# Reading an antibody interface with an AbiEii/AbiGii toxin family protein

A tyrosine projects from a helix at the heart of this site, with a phenylalanine one turn away and an acidic loop close by. The target is a nucleotidyl transferase of the AbiEii/AbiGii toxin family, and the binder is an antibody Fv.

Target sequence: MLVYEKIRASCQQIEDYKLVGNKTRARDLYDIYKILTNPKQAHLREAVLAQDNFYILENIFKAKDVPLELMLKLDSKESDLAEDYKTKVIPQITSSETEDFDYIFFYNKDLFEKLFEEYQNYKQEE

Starting antibody: VH: QVQLVQSGAEVKKPGASVKVSCKASGYTFTKYAIHWVRQAPGQGLEWMGYIRPYNGSTKYNEKFKGKATMTSDTSASTAYMELSSLRSDDTAVYYCARFDFATVSGLDYWGQGTTVTVSS VL: DIVMTQSPSTLSASVGDRVTITCKASQSIDIHLAWYQQKPGKAPKLLISDITNRASGVPSRFSGSGSGTEFTLTISSLQPDDFATYFCQQNGNSIMTFGQGTKLEIK

The two are predicted to dock like this:
Amino acid sequence: MLVYEKIRASCQQIEDYKLVGNKTRARDLYDIYKILTNPKQAHLREAVLAQDNFYILENIFKAKDVPLELMLKLDSKESDLAEDYKTKVIPQITSSETEDFDYIFFYNKDLFEKLFEEYQNYKQEE
Amino acid sequence: QVQLVQSGAEVKKPGASVKVSCKASGYTFTKYAIHWVRQAPGQGLEWMGYIRPYNGSTKYNEKFKGKATMTSDTSASTAYMELSSLRSDDTAVYYCARFDFATVSGLDYWGQGTTVTVSS
Amino acid sequence: DIVMTQSPSTLSASVGDRVTITCKASQSIDIHLAWYQQKPGKAPKLLISDITNRASGVPSRFSGSGSGTEFTLTISSLQPDDFATYFCQQNGNSIMTFGQGTKLEIK
């Protein structure tokens, strides 16, 4: 699932994890926001949070040796992500496609926290 | 229960300032934006801007830049809006309302409104 | 700014009527279209979000529809409690914008 790959990539950038390439990248958060708020793809948000898909989520994180707990630590990168969004993402999109960083960041923060909470429930039921 | 309780009505002279408060309860204050909306007598609703209590960041409707200043105190679960250099056309009811970032779903809980009257 | 234009400005109707209020955006918008009800002296109340999603506690006689630039609030069988002013709002992206309102009055 493409959304899970972007979530894993966003977590992989967090400072308390060993990074290959070591660059903060807000583009993945923008993409997650645009994908999941697209009305033609409304089913994807439910699919992202569905426990039936969590074996895929585990495989994607495991493949890059990224701990799932990093979904709770997006805050540690807020300032770096805000700067990257301003300097790297905004110049590459049209003004009509632009969203305030606040909406993008907090949408993702809430999504990551909900996903990890549902993942914890999934592991307890296994 | 989610509740937003605003400060009481204010009567001011032109040139003065006023600070309206919006006290939140029943939810995690830092997880939601607080939006401010005004309604002049007999008129519709006009969005003024928002504050994110989490980090104090703000976004203003261009019309209200320099007029309105939005702040928050997370330890008191309270948002504030200050209006400066009041004129008679600032007479309105001012509402605070909560916005759910996660769903981008709308202003789901509103304060009762604060009437600000500016008269000479 | 995106301008939201409602029609009609005033609507007279009787209990039991089916009523329709239209909201038009000056440019195409995403799904972030909401409807609010406001009674005299009261704060607005969220009725519908994301074009079609009824808020908690909102009766099923309220429904929303539309896409692109044109959106509709429908009340299938008007009740006495429904006489109020209704506002649409786009609430995504950079700026929130309200329509000018539609006052629904008893005939």

All structures and binding changes here are computed predictions, not measurements. Numbering is sequential along each chain. Antibody residues are marked heavy or light, and all others belong to the target.

At the start, heavy Phe99 and heavy Phe101 of CDR-H3 rest against that tyrosine, Tyr103, while CDR-H2 meets Asp102 and Phe106. Each mutant is built on and compared with the parent, the best design so far.

## 1. Heavy V104K, light G92P and light N93L

Heavy Val104 grazes Tyr33, light Gly92 grazes Glu99, and light Asn93 just reaches Thr98 and Tyr103. Is there any binding benefit from these replacements?

None: they are a predicted liability. The mutant has no reliable pose, so contacts cannot explain the loss, though proline may restrict a CDR-L3 backbone that glycine leaves flexible.

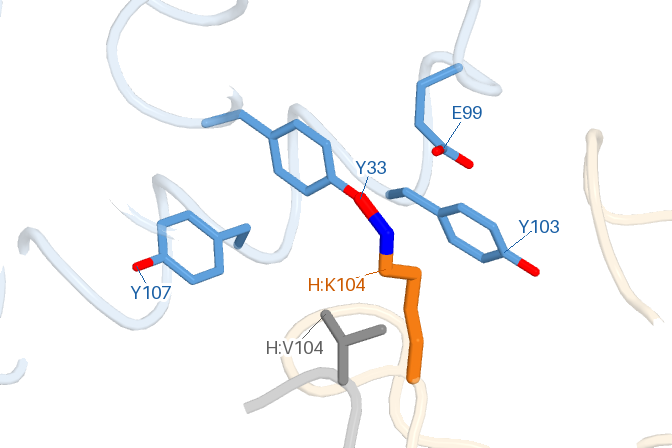
Heavy V104K is shown with the old side chain gray, the new one orange, and target Tyr33, Glu99, Tyr103 and Tyr107 blue. These views use one predicted model apiece and draw its polar contacts as dashes; the text counts only contacts that most of the models share.

## 2. Heavy F99L, light G92F and light S94N

Heavy Phe99 lies against Tyr103, while light Gly92 and light Ser94 skim Glu99 and Asp100, respectively. What do these replacements do to affinity?

They are predicted to reduce it, and the complex is too uncertain to inspect. Leucine may cover Tyr103 less well than a flat ring does, or the new phenylalanine may crowd the acidic loop.

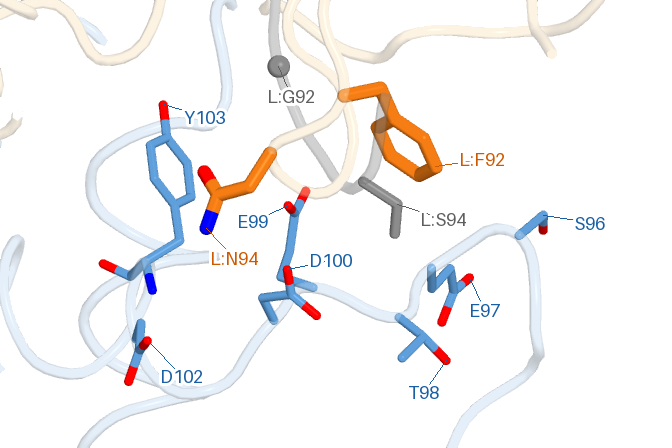
Light S94N and G92F appear beside target Thr98, Glu99, Asp100 and Tyr103.

## 3. Heavy N55Y, heavy F101L and light N93L

Heavy Phe101 contacts Tyr103 and Phe106. Heavy Asn55 only brushes Glu78, as light Asn93 does Thr98 and Tyr103. Which binds more tightly, mutant or parent?

The parent does, in the prediction. No dependable pose emerges for the mutant. Losing a ring that spans both target aromatics is one possible cause.

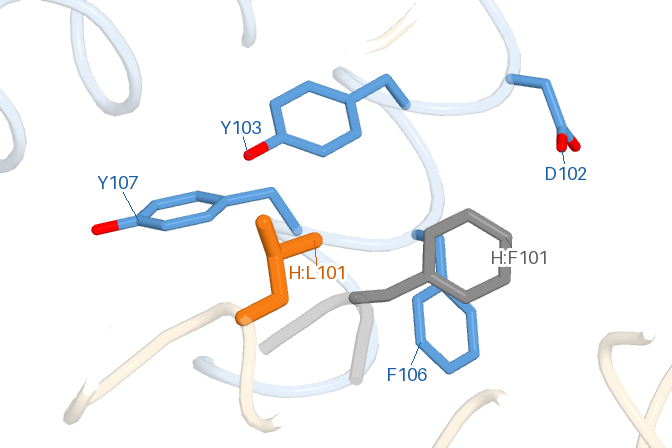
Heavy F101L is drawn with target Asp102, Tyr103, Phe106 and Tyr107.

## 4. Heavy F101H, light I31P and light S94G

Heavy Phe101 spans Tyr103 and Phe106, light Ile31 in CDR-L1 leans on Pro39, and light Ser94 grazes Asp100. Is this mutant an upgrade for binding?

Yes, it is a large predicted upgrade and becomes the parent. The antibody shifts, with heavy His101 against Asp102, Tyr103 and Phe106. Light Pro31 has no lasting contact, and light Gly94 still only grazes Asp100. Histidine's polar ring may suit the edge of an acidic patch, or glycine may let CDR-L3 settle, but the effects cannot be separated.

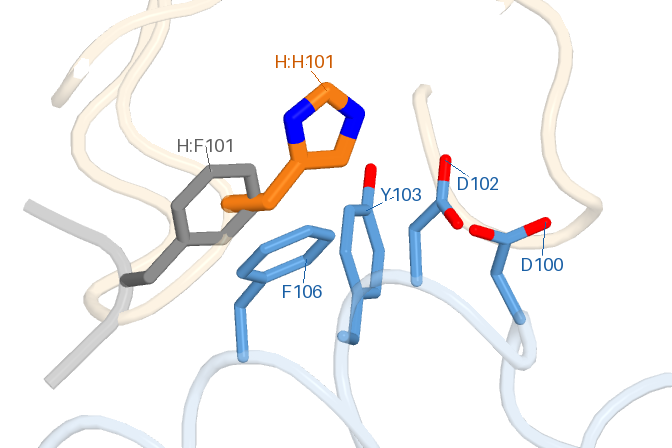
Heavy F101H appears among target Asp100, Asp102, Tyr103 and Phe106.

## 5. Heavy Y50W, heavy Y54W and light D30N

Heavy Tyr50 hydrogen-bonds to Asp102, heavy Tyr54 rests on Phe106, and light Asp30 just reaches Glu99. Does binding benefit from these replacements?

No, they are a computed liability. Heavy Trp50 has no steady contact, although heavy Trp54 meets Asp75 and Phe106 and light Asn30 bonds to the Thr98 backbone. Light Asn91 also loses its backbone hydrogen bond to Tyr103. The lost bonds may outweigh the gains, which include a salt bridge from heavy Arg52 to Glu78.

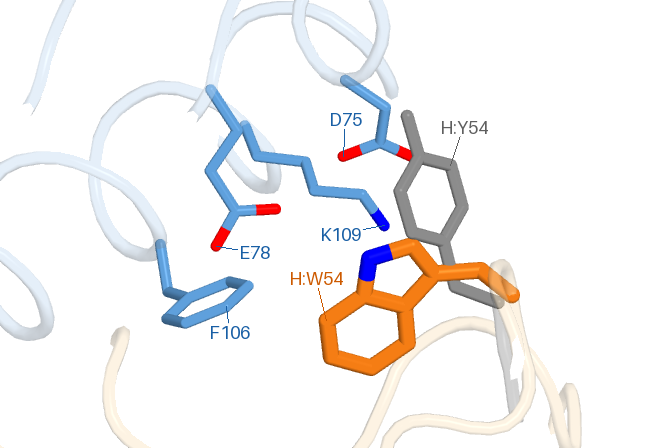
Heavy Y54W is shown with target Asp75, Glu78, Phe106 and Lys109, the parent overlaid on the mutant's pose.

## 6. Heavy S57N, heavy H101F and light G94S

Heavy Ser57 has no stable contact, heavy His101 sits against Asp102, Tyr103 and Phe106, and light Gly94 brushes Asp100. What happens to affinity?

Predicted affinity falls. In a shifted pose, heavy Phe101 leaves Asp102 and adds Tyr107 and Asp110. Heavy Asn57 hydrogen-bonds to Asp102, while light Ser94 bonds to Glu99 and touches Tyr103. These plausible contacts do not explain the decline.

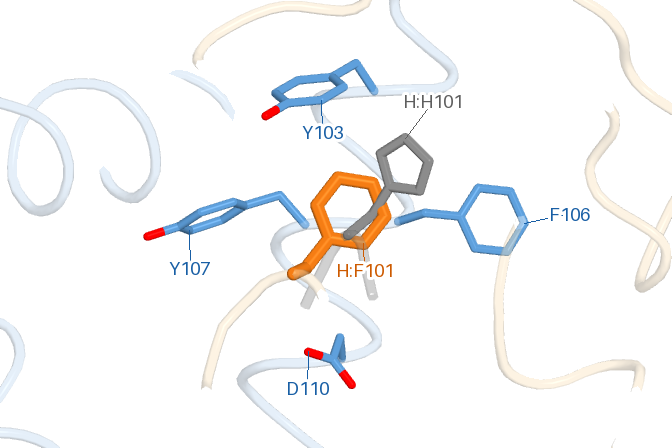
Heavy H101F is shown with target Tyr103, Phe106, Tyr107 and Asp110, the parent overlaid on the mutant's pose.

## 7. Heavy Y54K, N55K and H101K

Heavy Tyr54 rests on Phe106, heavy Asn55 hydrogen-bonds to Glu78, and heavy His101 meets Asp102, Tyr103 and Phe106. Does the mutant or the parent bind more tightly?

The parent does, by a wide predicted margin. The mutant cannot be placed with confidence. Although the site is rich in acids, flexible, charged lysines are probably poor substitutes for rings over its aromatic center.

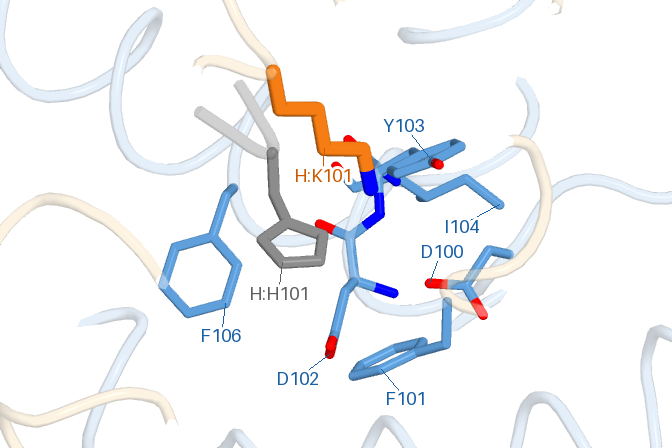
Heavy H101K is laid onto the parent's pose near target Asp102, Tyr103 and Phe106.

## 8. Heavy R52N, heavy H101F and light P31L

Heavy Arg52 lies on Phe106, heavy His101 touches Asp102, Tyr103 and Phe106, and light Pro31 has no regular partner. Is this combination an upgrade?

Yes, it is a large upgrade in predicted binding and becomes the parent. Heavy Asn52 hydrogen-bonds to Asp102, heavy Phe101 keeps the histidine's partners, and light Leu31 grazes Pro39.

The pose shifts: heavy Tyr50 trades its bond to Asp102 for one to Asp100 and settles against Tyr103, heavy Asn55 reaches Phe106, and light His32 leaves Glu99 and Tyr103. The short asparagine may let CDR-H2 fit more closely. Heavy H101F also occurs in mutant 6, so it does not guarantee a gain.

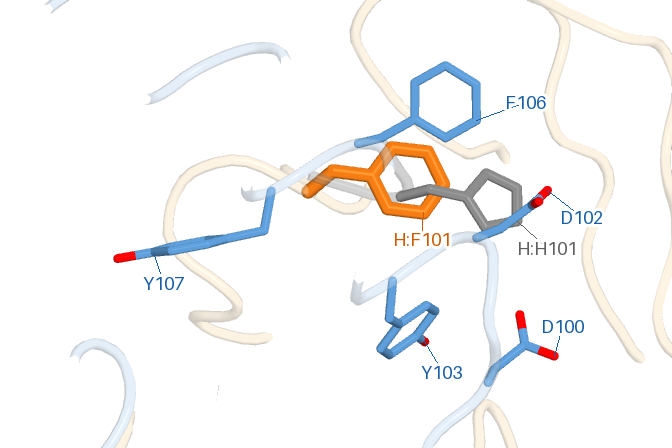
Heavy H101F appears with target Asp100, Asp102, Tyr103, Phe106 and Tyr107.

## 9. Heavy N52R, light L31N and light D50S

Heavy Asn52 bonds to Asp102. Light Asp50 in CDR-L2 presses on Pro39, which light Leu31 only brushes. Is there any binding benefit here?

None: the set is a large predicted liability. Heavy Arg52 forms salt bridges with Glu78 and Asp102 and lies on Phe106, light Asn31 bonds to the Thr37 backbone, and light Ser50 loses contact. Meanwhile, heavy Tyr50, Tyr54 and Asn55 lose their packing against target Tyr103, Lys109 and Phe106, respectively. Arginine's bulk may displace its neighbors, which fits mutant 8, though the losses at Pro39 could also matter.

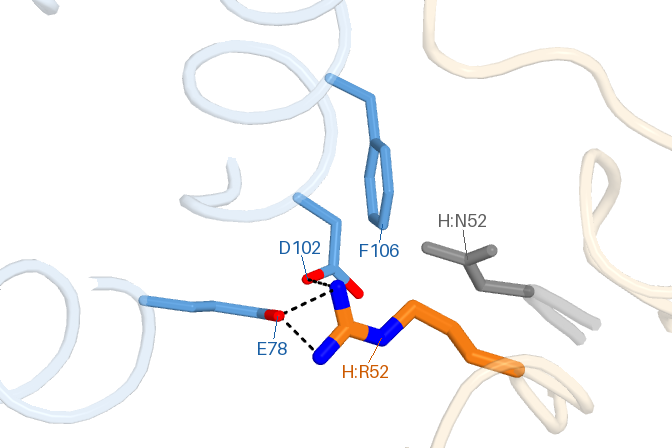
Heavy N52R is drawn with target Glu78, Asp102 and Phe106.

## 10. Heavy F101Y, heavy A102S and light N93L

Heavy Phe101 contacts Asp102, Tyr103 and Phe106, and heavy Ala102 touches Asp110. Light Asn93 now lies along Thr98 and Glu99, hydrogen-bonding to Glu99 and the Asp100 backbone. What do the replacements do to affinity?

They sharply reduce computed affinity and leave no trustworthy pose. Leucine cannot make asparagine's side-chain hydrogen bonds, and the added CDR-H3 hydroxyls may be costly to bury.

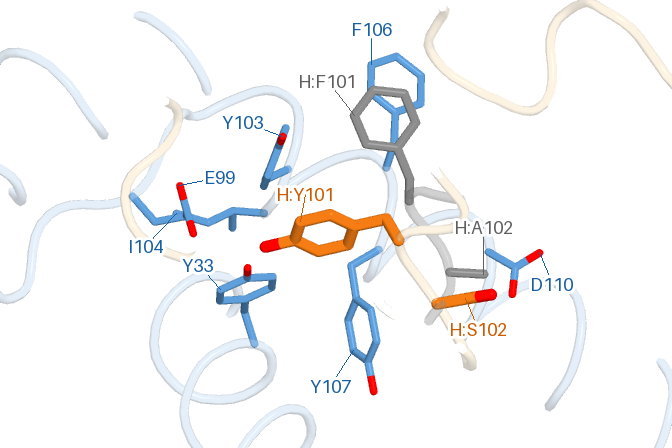
Heavy F101Y and A102S are laid onto the parent's pose near target Tyr103, Phe106, Tyr107 and Asp110.

## 11. Heavy F99H, light L31Y and light H32L

Heavy Phe99 rests on Tyr103, light Leu31 skims Pro39, and light His32 sits against Thr37. Which holds the target more tightly, mutant or parent?

The parent is predicted to, by far. Heavy His99 touches and hydrogen-bonds to Tyr103. Light Tyr31 bonds to Thr37 and the Lys34 backbone while covering Thr37 through Pro39, and light Leu32 merely grazes Tyr33 and Glu99. However, light Asn91 lets go of Tyr103, and heavy Asn55 of Phe106. Gains at the rim may not repay losses at the center.

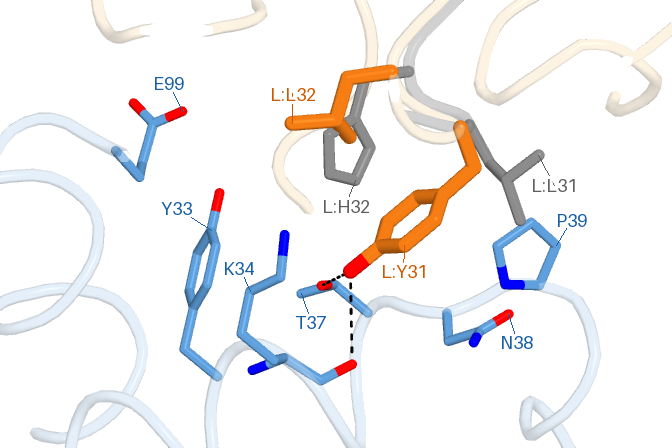
Light L31Y and H32L appear with target Tyr33, Lys34, Thr37, Asn38, Pro39 and Glu99.

## 12. Heavy S57N, light D30N and light G94S

Heavy Ser57 hydrogen-bonds to Asp102, light Asp30 forms a salt bridge with Lys34, and the backbone of light Gly94 bonds to Glu99. Is this mutant an upgrade?

No, it is a sideways move in predicted binding, and the parent stays. Heavy Asn57 and light Ser94 preserve those hydrogen bonds, and the serine adds one to the Asp100 backbone. Light Asn30 only brushes Lys34 and Pro39, and heavy Lys59 loses its salt bridge with Asp100. Gains and losses appear to cancel.

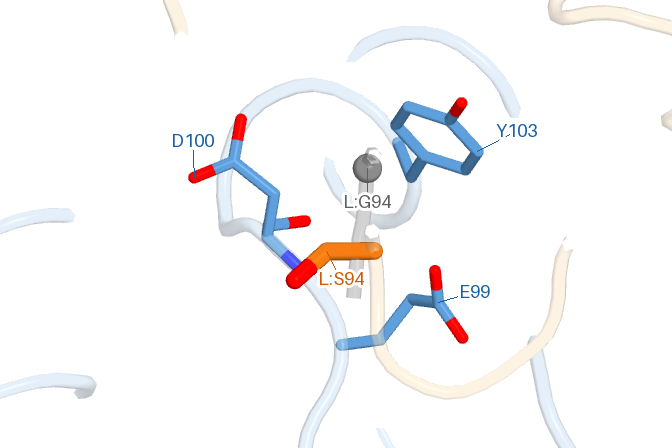
Light G94S is shown beside target Glu99, Asp100 and Tyr103.

## 13. Heavy Y50L, heavy Y54V and light D50K

Heavy Tyr50 bonds to Asp100 and leans on Tyr103. Heavy Tyr54 bonds to Asp75 and covers Phe106 and Lys109, while light Asp50 meets Pro39. Does replacing them bring any binding benefit?

None: the modelled liability is large, and the pose is uncertain. Each tyrosine offers both a ring for packing and a hydroxyl for an aspartate. Leucine and valine have neither group, which probably contributes, as may the light chain's charge reversal.

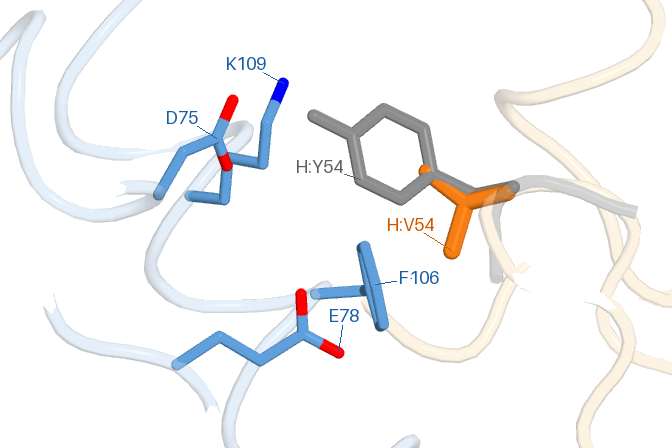
Heavy Y54V is laid onto the parent's pose near target Asp75, Glu78, Phe106 and Lys109.

## 14. Heavy H35L, light L31V and light G94M

Heavy His35 in CDR-H1 just reaches Tyr103, light Leu31 grazes Pro39, and light Gly94 bonds through its backbone to Glu99. How does affinity respond?

It drops steeply in the prediction. Light Val31 settles on Pro39, but neither heavy Leu35 nor light Met94 holds a contact. Tyr103 loses the packing of heavy Tyr50 and the hydrogen bond from light Asn91. Methionine may be too bulky for CDR-L3 to stay close to the acidic loop.

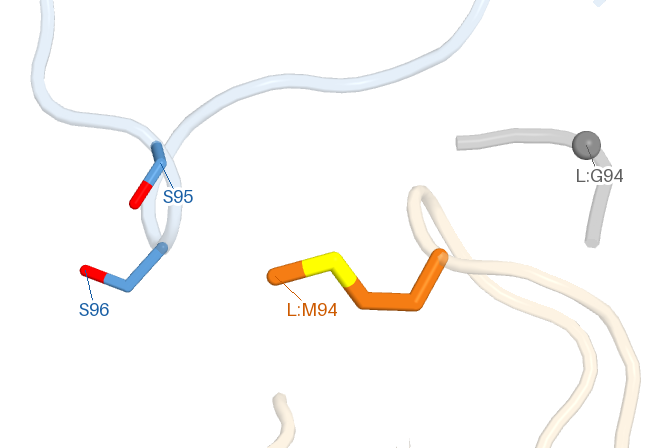
Light G94M is shown with target Ser95 and Ser96, the parent overlaid on the mutant's pose.

## 15. Heavy F99Y, heavy F101N and light N93L

Heavy Phe99 and heavy Phe101 share Tyr103, the latter also meeting Asp102 and Phe106. Light Asn93 holds the loop from Thr98 to Asp100. Is the mutant or the parent the tighter binder?

The parent is expected to bind far more tightly. With no credible pose for the mutant, the cause is uncertain, but losing the heavy Phe101 ring and the light Asn93 amide could weaken both the center and the loop contact.

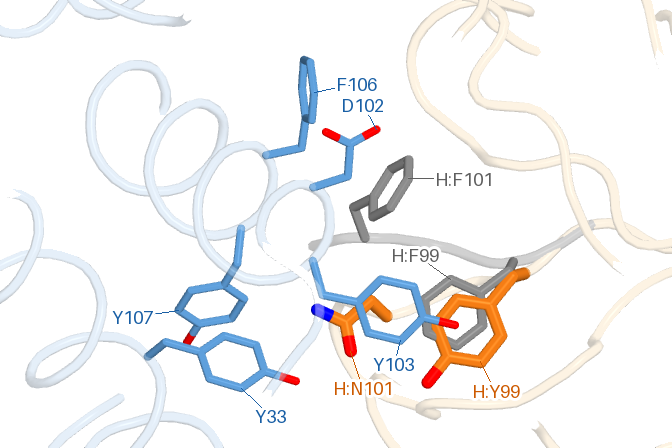
Heavy F101N and F99Y are laid onto the parent's pose near target Asp102, Tyr103, Phe106 and Tyr107.

## The design and its target

The best design is mutant 8, which has a confidently modelled interface and ranks far above the start in predicted binding. It differs from the start by heavy R52N, light I31L and light S94G, since heavy position 101 returns to phenylalanine.

Final antibody: VH: QVQLVQSGAEVKKPGASVKVSCKASGYTFTKYAIHWVRQAPGQGLEWMGYINPYNGSTKYNEKFKGKATMTSDTSASTAYMELSSLRSDDTAVYYCARFDFATVSGLDYWGQGTTVTVSS VL: DIVMTQSPSTLSASVGDRVTITCKASQSIDLHLAWYQQKPGKAPKLLISDITNRASGVPSRFSGSGSGTEFTLTISSLQPDDFATYFCQQNGNGIMTFGQGTKLEIK

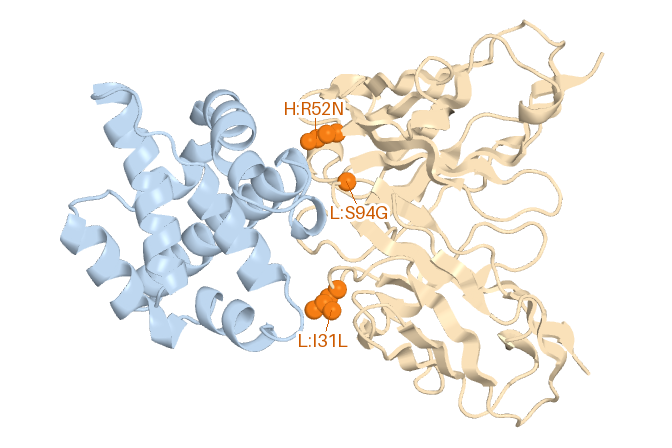
The whole final complex shows the target in pale blue, the antibody in pale orange, and side chains that differ from the start as orange spheres.

Because every mutant combines replacements, preferences at single positions are inferences. At the center, the predictions favor rings over Tyr103 and Phe106: phenylalanine at heavy 99 and 101, with histidine workable at the latter. Tyrosines at heavy 50 and 54 extend that packing and bond to Asp100 and Asp75.

Around the rings, they favor compact polar side chains. Heavy Asn52 and heavy Ser57 meet Asp102, heavy Asn55 meets Glu78, and light Asn91 meets Tyr103. Light Asn93 follows the acidic loop beside a small residue at light 94. At the rim, heavy Lys59 pairs with Asp100 and light Asp30 with Lys34, although mutant 12 gives up both salt bridges at no evident net cost.

The predictions disfavor combinations that swap the central rings for aliphatic or charged side chains, restore arginine at heavy 52, or add bulk at light 94. Every mutant carrying light N93L also ranks lower and lacks a reliable pose. Overall, they favor keeping Tyr103 and Phe106 closely covered over adding salt bridges or rim contacts that disturb this packing.